# Side-chain swaps in a minibinder against a NIPSNAP family protein

A helix-borne arginine marks this site on the target, a NIPSNAP family containing protein from Pseudomonadota. It meets both the backbone and an aspartate side chain of the starting design, a helical minibinder of 71 residues.

Target sequence: MLYDVRTYTCRAGTLKKHLSLYAQSGFDIQRHHLGEPLAYLQTETGNVNSYTHIWIYQNAADREQRRATLQRDPKWQDYLMESAQAGYLLSQETRLMVPTSFFKP

Starting binder sequence: SEALSSLSSEEADRAMAEGLDKLRDMIRSGSLTEEDIKAIKEFFLELGVLSDDELLYQEAMRLISDYRERQ

Computed backbone of the complex, before any changes:
Amino acid sequence: MLYDVRTYTCRAGTLKKHLSLYAQSGFDIQRHHLGEPLAYLQTETGNVNSYTHIWIYQNAADREQRRATLQRDPKWQDYLMESAQAGYLLSQETRLMVPTSFFKP
Amino acid sequence: SEALSSLSSEEADRAMAEGLDKLRDMIRSGSLTEEDIKAIKEFFLELGVLSDDELLYQEAMRLISDYRERQ
């Protein structure tokens, strides 16, 4: 199992606006192509302008294939354009991770 | 597109960054045509799957949108 761990930072004061836009225009489409996320969390303490979401794939080939179908979906392209015009996102950090041998979620 | 789909994520990130620099140069020179815009959108869309960086895609789309508004 491959875990795609993503942390996004928004401009100060825009996290709620960004998450609202995503919830309305992007989440259902992304979920349709990628499956249920493991987690979708906003930061409670620390960098409170950030959020983390985690997606699960069987392997790198599965991730590539599902992301390709997502990226070609016109509804996802519309969300990306709306997000780009809004300009809330400042930075993105991604890590591809695997479970440890002692714990498999 | 097959050649692009064979790139590593790191190579795709580098290609997108270079593409942004070229886009900025074309905007500064005023040489961005509608045919260029179509090709650039397709380029960033295909690389966005591999590079995994929404901000590179977002920046490219914002630059194009701003350019069109100024025309």
């Amino acid at each position: 199992m491959l875990y795609d761990v993503r942390t996004y930072t928004c401009r100060a004061g825009t996290l709620k606006k960004h998450l609202s836009l995503y919830a309305q225009s992007g989440f259902d489409i992304q979920r349709h192509h990628l499956g249920e996320p493991l987690a979708y969390l906003q930061t409670e303490t620390g960098n409170v302008n950030s959020y983390t979401h985690i997606w699960i794939y069987q392997n790198a080939a599965d991730r590539e294939q599902r992301r390709a179908t997502l990226q070609r979906d016109p509804k996802w392209q519309d969300y990306l354009m709306e997000s780009a015009q809004a300009g809330y996102l400042l930075s993105q950090e991604t890590r591809l991770m695997v479970p440890t041998s002692f714990f498999k979620p | 597109s097959e050649a692009l789909s064979s790139l590593s994520s790191e190579e795709a990130d580098r290609a997108m960054a270079e593409g942004l620099d070229k886009l900025r140069d074309m905007i500064r020179s005023g040489s961005l045509t509608e045919e260029d815009i179509k090709a650039i959108k397709e380029f960033f869309l295909e690389l966005g799957v591999l590079s995994d960086d929404e901000l590179l895609y977002q920046e490219a789309m914002r630059l194009i949108s701003d350019y069109r508004e100024r025309q």

That arginine is the target's Arg67, which joins Arg6 and Arg63 around binder Asp52, in the loop between helices 3 and 4. Binder helix 3 lies along the target's Ala68, Gln71 and Gln77. Helix 4 covers a more hydrophobic stretch of the target, including Tyr8, Leu80, Met81, Ala84 and Leu89.

All structures and binding changes here come from computational prediction, and none from experiment. Each step applies one or more swaps to the best design so far, called the reference.

## Step 1: Q58L

Q58L is predicted to stabilize the complex. On binder helix 4, Gln58 rests against the target's Ala84, while Leu58 reaches Leu80 as well. A nonpolar side chain probably suits this greasy patch better than an amide. Elsewhere, binder Asp52 loses its salt bridge to target Arg6 but also moves clear of the like-charged Asp4. Leu58 enters the reference.

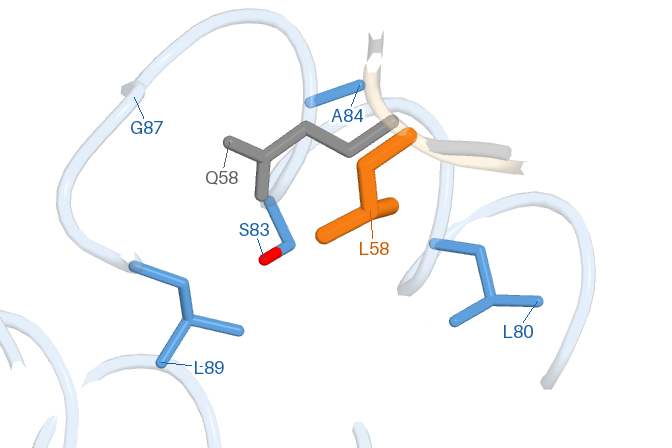
Q58L, with the old side chain in gray, the new one in orange, and target residues including Leu80, Ala84 and Leu89 in blue. Only one of the repeated predictions is pictured each time, with dashes for its possible hydrogen bonds; some don't hold up in repeat predictions, and the text doesn't count them.

## Step 2: L45V and V49A

Together, L45V and V49A are computed to be favorable, and both carry forward. Each shortens a side chain on binder helix 3. Leu45 touches only the target's Gln71, whereas Val45 also meets Arg72 and Gln77. Ala49 keeps target Ala68 and gives up Gln71, and binder Glu46 gains a salt bridge to target Arg72. Less bulk may let the helix settle closer, though neither swap is tested alone.

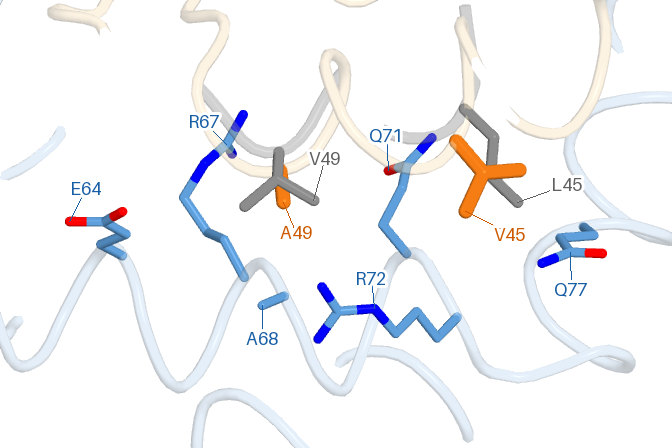
L45V and V49A beside target Ala68, Gln71, Arg72 and Gln77.

## Step 3: E54P and L58Q

E54P with L58Q is predicted to destabilize the complex severely. In the reference, binder Glu54 hydrogen-bonds to target Tyr8 and has a backbone hydrogen bond with Gln92, while Leu58 covers target Leu80 and Ala84. The variant cannot be placed reliably. Proline may disturb the backbone bonding at the start of helix 4, and Gln58 undoes the first gain. Neither swap is kept.

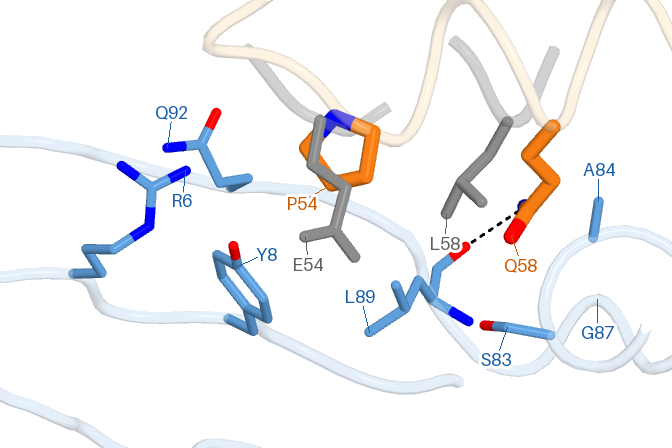
E54P and L58Q with target Tyr8, Ala84, Leu89 and Gln92.

## Step 4: K41F

K41F is computed to be strongly unfavorable, so the reference stands. Lys41, on binder helix 3, only grazes the target's Met81, yet the phenylalanine variant has no dependable bound arrangement. So faint a contact does not explain so large a loss.

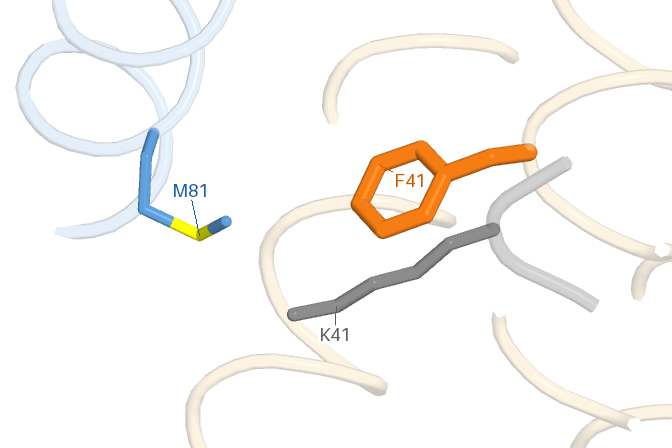
K41F next to target Met81.

## Step 5: E54V

E54V is predicted to improve binding. Binder Val54 still leans on target Tyr8 and retains the backbone hydrogen bond with Gln92, but lacks the glutamate's hydrogen bond to Tyr8 and its contact with Leu80. One reading is that those interactions do not repay the cost of stripping water from a carboxylate in a partly hydrophobic spot. Val54 joins the reference.

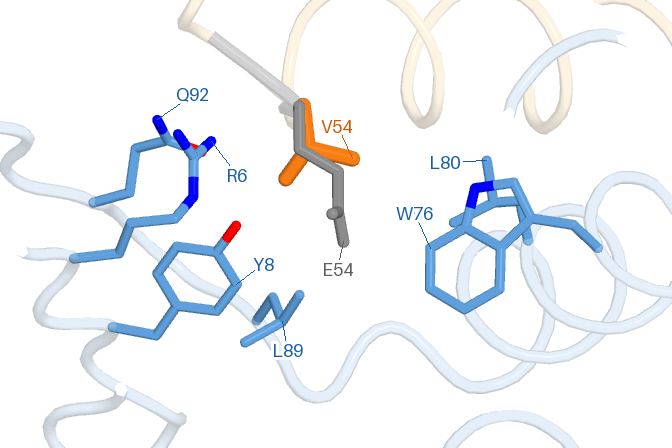
E54V among target Arg6, Tyr8, Leu80 and Gln92.

## Step 6: S5A

S5A is computed to be neutral. On binder helix 1, serine and alanine alike just brush the target's Glu64, so the hydroxyl appears to contribute little. The reference keeps Ser5.

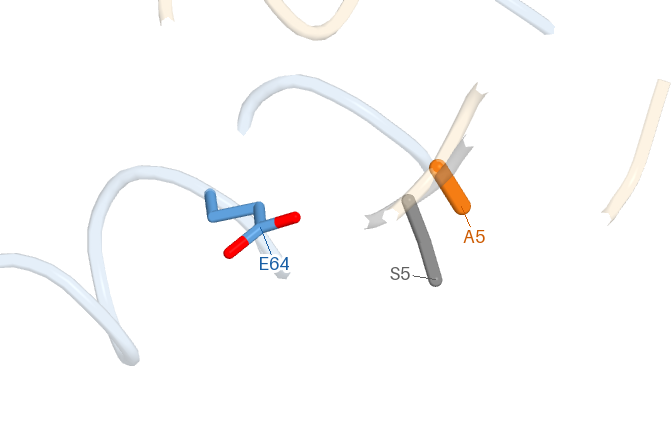
S5A near target Glu64.

## Step 7: D53L

D53L is predicted to impair binding and is dropped. Either residue at this binder loop position makes only glancing contact with target Gln92. Binder Leu55 gains packing and a backbone hydrogen bond with Gln92, but Asp52 comes close to the target's negatively charged Asp4. That repulsion, or a leucine with little to bury against, may outweigh the gains.

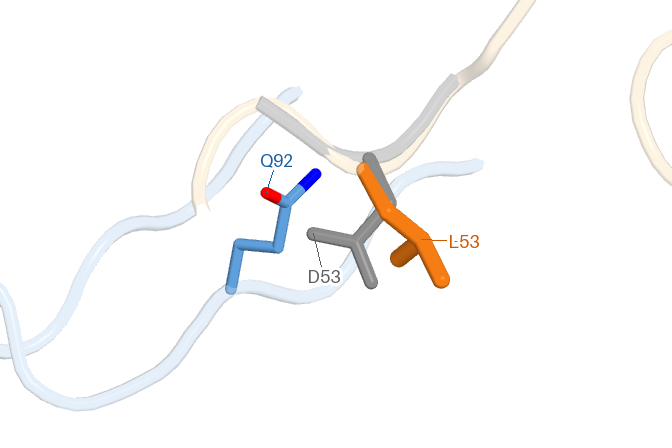
D53L alongside target Gln92.

## Step 8: F44A and D52A

The pair F44A and D52A is computed to be highly unfavorable and is discarded. No trustworthy complex emerges. In the reference, binder Phe44 merely skims target Gln71, whereas Asp52 forms salt bridges with target Arg63 and Arg67 and backbone hydrogen bonds with Arg6 and Gln92. Removing the charge that faces the arginines is the likelier cause, although losing the phenyl ring could also unsettle the binder's fold.

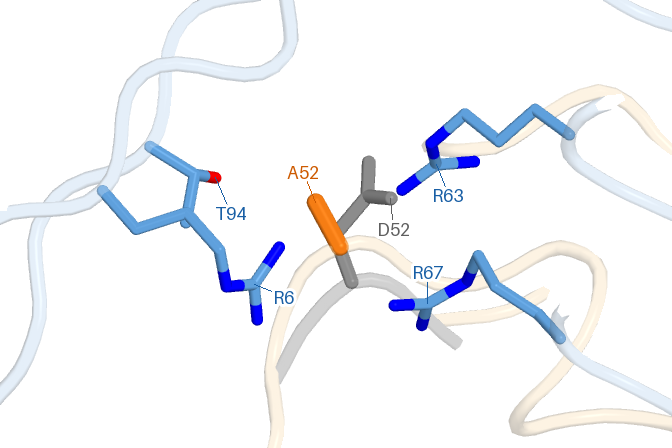
D52A facing target Arg6, Arg63, Arg67 and Thr94.

## Step 9: Y57L and L58W

Combining Y57L with L58W is predicted to impair binding greatly. On the reference's helix 4, Tyr57 lies against target Leu80, and Leu58 fits among Leu80, Ala84 and Leu89. The variant's position on the target is uncertain. Tryptophan may be too large for that space, and leucine may cover less than the tyrosine ring, but the effects cannot be separated. The reference is unchanged.

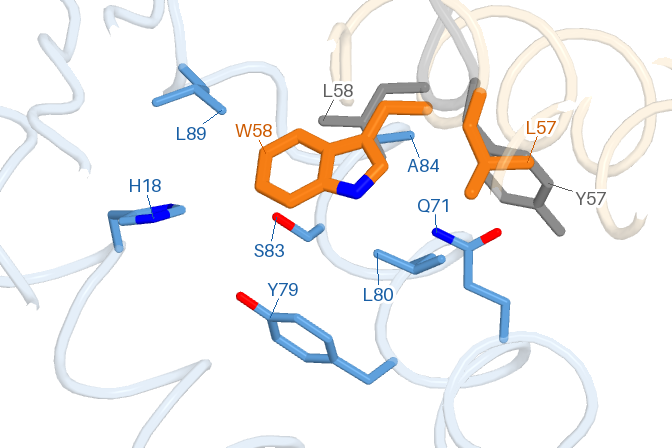
Y57L and L58W with target Gln71, Leu80, Ala84 and Leu89.

## Step 10: V45L and V54D

V45L plus V54D is predicted to destabilize the complex sharply, and both valines stay. The variant finds no convincing fit. Leu45 restores the earlier bulk where binder Val45 meets target Gln71, Arg72 and Gln77, and Asp54 returns a charge to the spot beside target Tyr8. The starting design docks with Leu45 and Glu54, so aspartate's shorter reach, which holds the charge near the backbone, may add to the penalty.

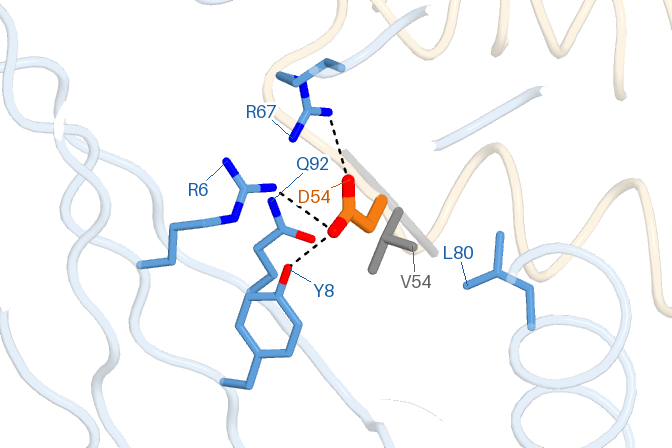
V54D near target Arg6, Tyr8, Leu80 and Gln92.

## Step 11: F44W and D52E

F44W with D52E is computed to be unfavorable and is not retained. Binder Trp44 makes no lasting target contact in place of Phe44's light touch on Gln71. Glu52 forms salt bridges with target Arg6, Arg63 and Arg67 and keeps the backbone hydrogen bond with Gln92, but loses the one with Arg6. Charge pairing survives, so the cost may lie in loop geometry or in the bulkier ring at position 44.

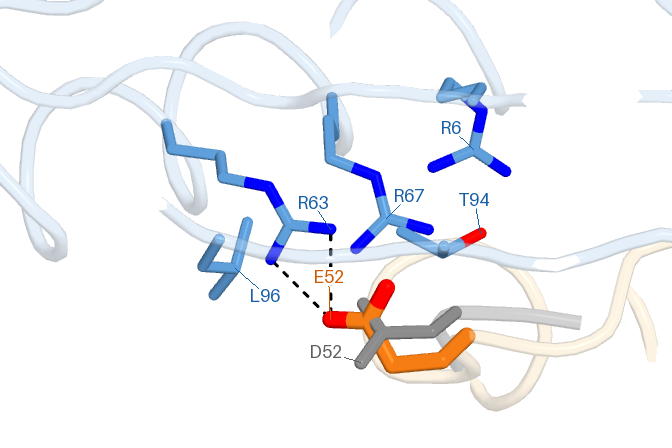
D52E amid target Arg6, Arg63, Arg67 and Thr94.

## Step 12: L50Y and L55F

L50Y and L55F together are predicted to impair binding severely. Binder Tyr50 sits against target Glu64 as the leucine does, and Phe55 keeps target Leu89, Leu90 and Ser91 while adding Gln92. Binder Val54, however, loses touch with target Tyr8. The larger rings may shift helix 4, though these modest contact changes hardly account for the size of the drop. Both leucines remain.

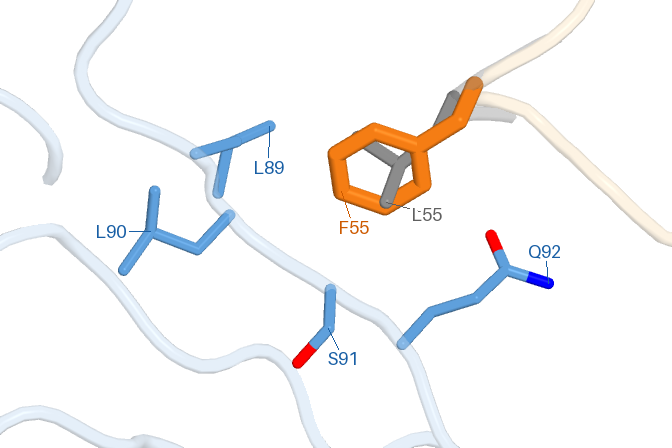
L55F along target Leu89, Leu90, Ser91 and Gln92.

## Step 13: K41F and A49T

K41F paired with A49T is predicted to stabilize the complex, and both pass into the reference. Binder Phe41 rests on target Gln77, and Thr49 adds target Arg72 to alanine's contacts with Ala68 and Gln71, as binder Val45 lets go of Arg72. Binder Asp52 gains a salt bridge to target Arg6 and a hydrogen bond to Gln92, despite nearing Asp4.

K41F alone is strongly unfavorable in step 4, so its effect appears to depend on context. Both Thr49 and Val54 are new since then, and neither of the present swaps can take sole credit.

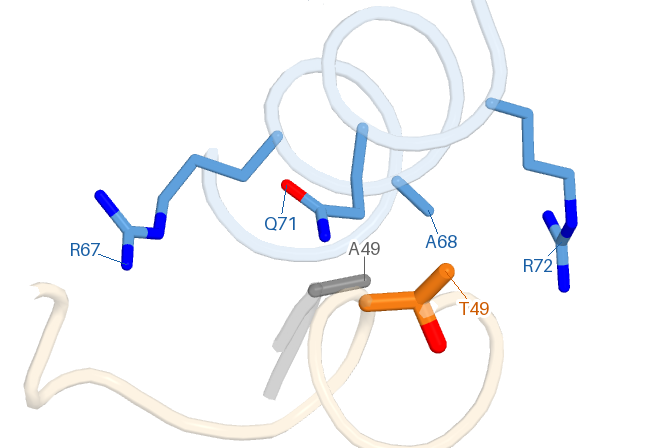
A49T beside target Arg67, Ala68, Gln71 and Arg72.

## Step 14: S5A

On the updated reference, S5A leaves predicted binding essentially unchanged. Neither serine nor alanine holds a persistent contact with the target, consistent with this part of binder helix 1 lying outside the interface. Ser5 stays.

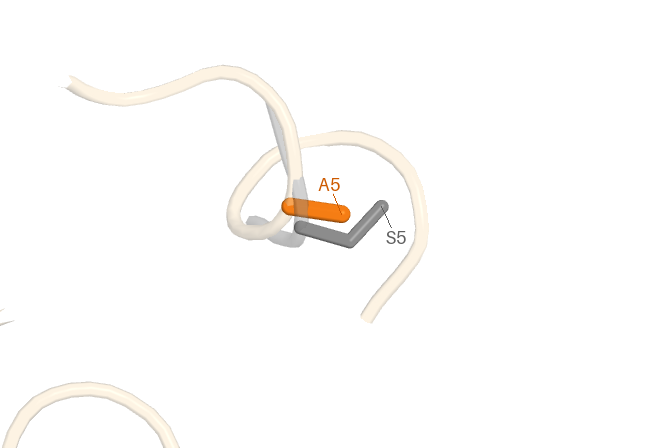
S5A, with no target residue close enough to draw.

## Step 15: T49L and D52Q

T49L with D52Q is computed to be very unfavorable and is set aside. The variant has no well-defined binding mode. Glutamine can form hydrogen bonds, but it cannot replace binder Asp52's salt bridges to target Arg6, Arg63 and Arg67. Leucine may also crowd the target's Ala68, Gln71 and Arg72, where binder position 49 otherwise holds the smaller valine, alanine or threonine.

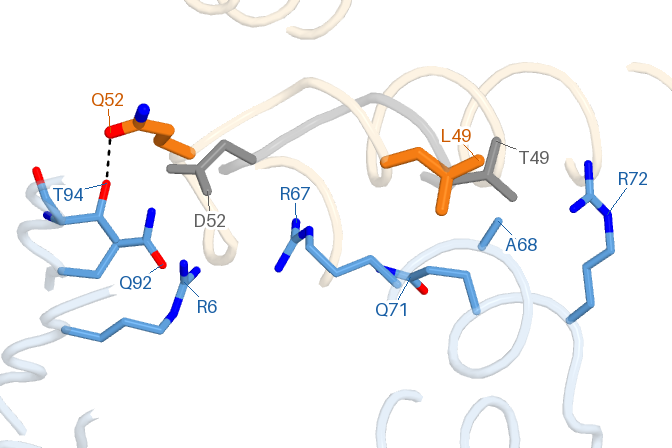
T49L and D52Q with target Arg6, Arg67, Ala68, Arg72 and Gln92.

## Step 16: S51Y and D52L

S51Y and D52L are predicted to destabilize the complex greatly, so neither is adopted. In the reference loop, Ser51 has a backbone hydrogen bond with target Arg67, and Asp52 engages the target's arginines, Gln92 and Thr94. The variant cannot be docked with confidence. Leucine presumably leaves those charged and polar groups without a partner, and tyrosine may strain the loop.

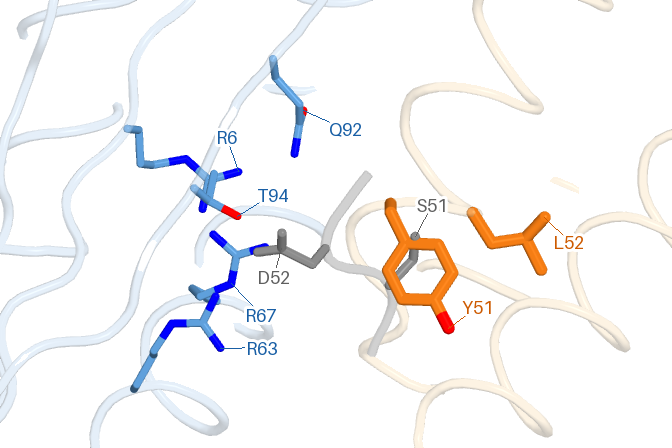
S51Y and D52L laid onto the earlier design's pose, with target Arg6, Arg63, Arg67, Gln92 and Thr94.

## Step 17: F44V and D52E

F44V with D52E is computed to be strongly unfavorable, and the reference holds. No reliable placement results. Glutamate keeps the charge, but its extra methylene may upset the hydrogen bonds that binder Asp52 makes with target Arg6, Gln92 and Thr94. Glu52 still docks in step 11, so the larger loss here may reflect the missing ring at binder position 44 or the changed reference.

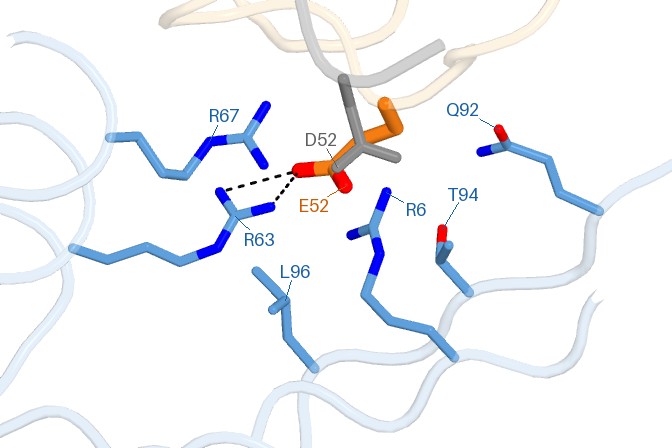
D52E surrounded by target Arg6, Arg63, Arg67, Gln92 and Thr94.

## The resulting design

The best design is the reference from step 13, which differs from the start by K41F, L45V, V49T, E54V and Q58L. It is predicted to bind far better than the starting design, and its interface is modelled with confidence.

Final binder sequence: SEALSSLSSEEADRAMAEGLDKLRDMIRSGSLTEEDIKAIFEFFVELGTLSDDVLLYLEAMRLISDYRERQ

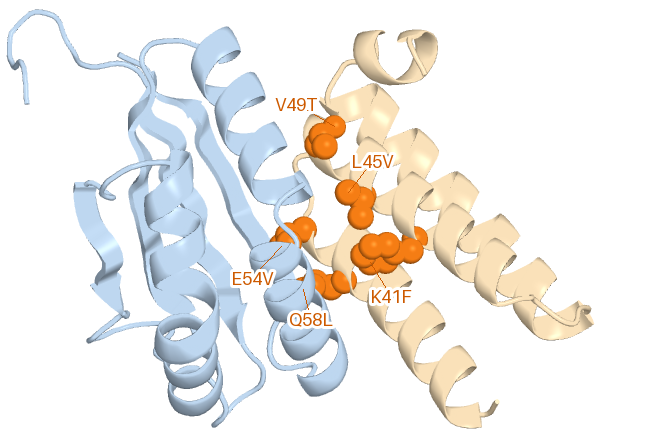
The whole final complex, with the target in pale blue, the binder in pale orange, and side chains that differ from the start as orange spheres.

## What this target wants from a binder

The predictions favor an aspartate at binder position 52, facing target Arg6, Arg63 and Arg67 and hydrogen-bonding to Gln92 and Thr94. Every variant that replaces it fares worse, even with glutamate, though each also carries a second swap. The favored loop keeps Ser51 and Asp53 on either side.

On helix 4, the predictions favor moderately sized aliphatic side chains: valine at 54, leucine at 55 along target residues 89 to 92, and leucine at 58 against target Leu80, Ala84 and Leu89. Val54 and Leu58 have the clearest support, since each is tested alone. Binder Tyr57, Met61 and Ser65 extend this face over target Leu80, Met81 and Gln85.

On helix 3, the favored combination has compact Val45 and Thr49, with Glu46 paired to target Arg72. Binder Phe41 lies on target Gln77 in this setting, but may not transfer to another.

The predictions argue against removing the loop's negative charges, placing an acid or proline at 54, or introducing large aromatics at 50, 55 and 58, although much of that evidence comes from paired swaps.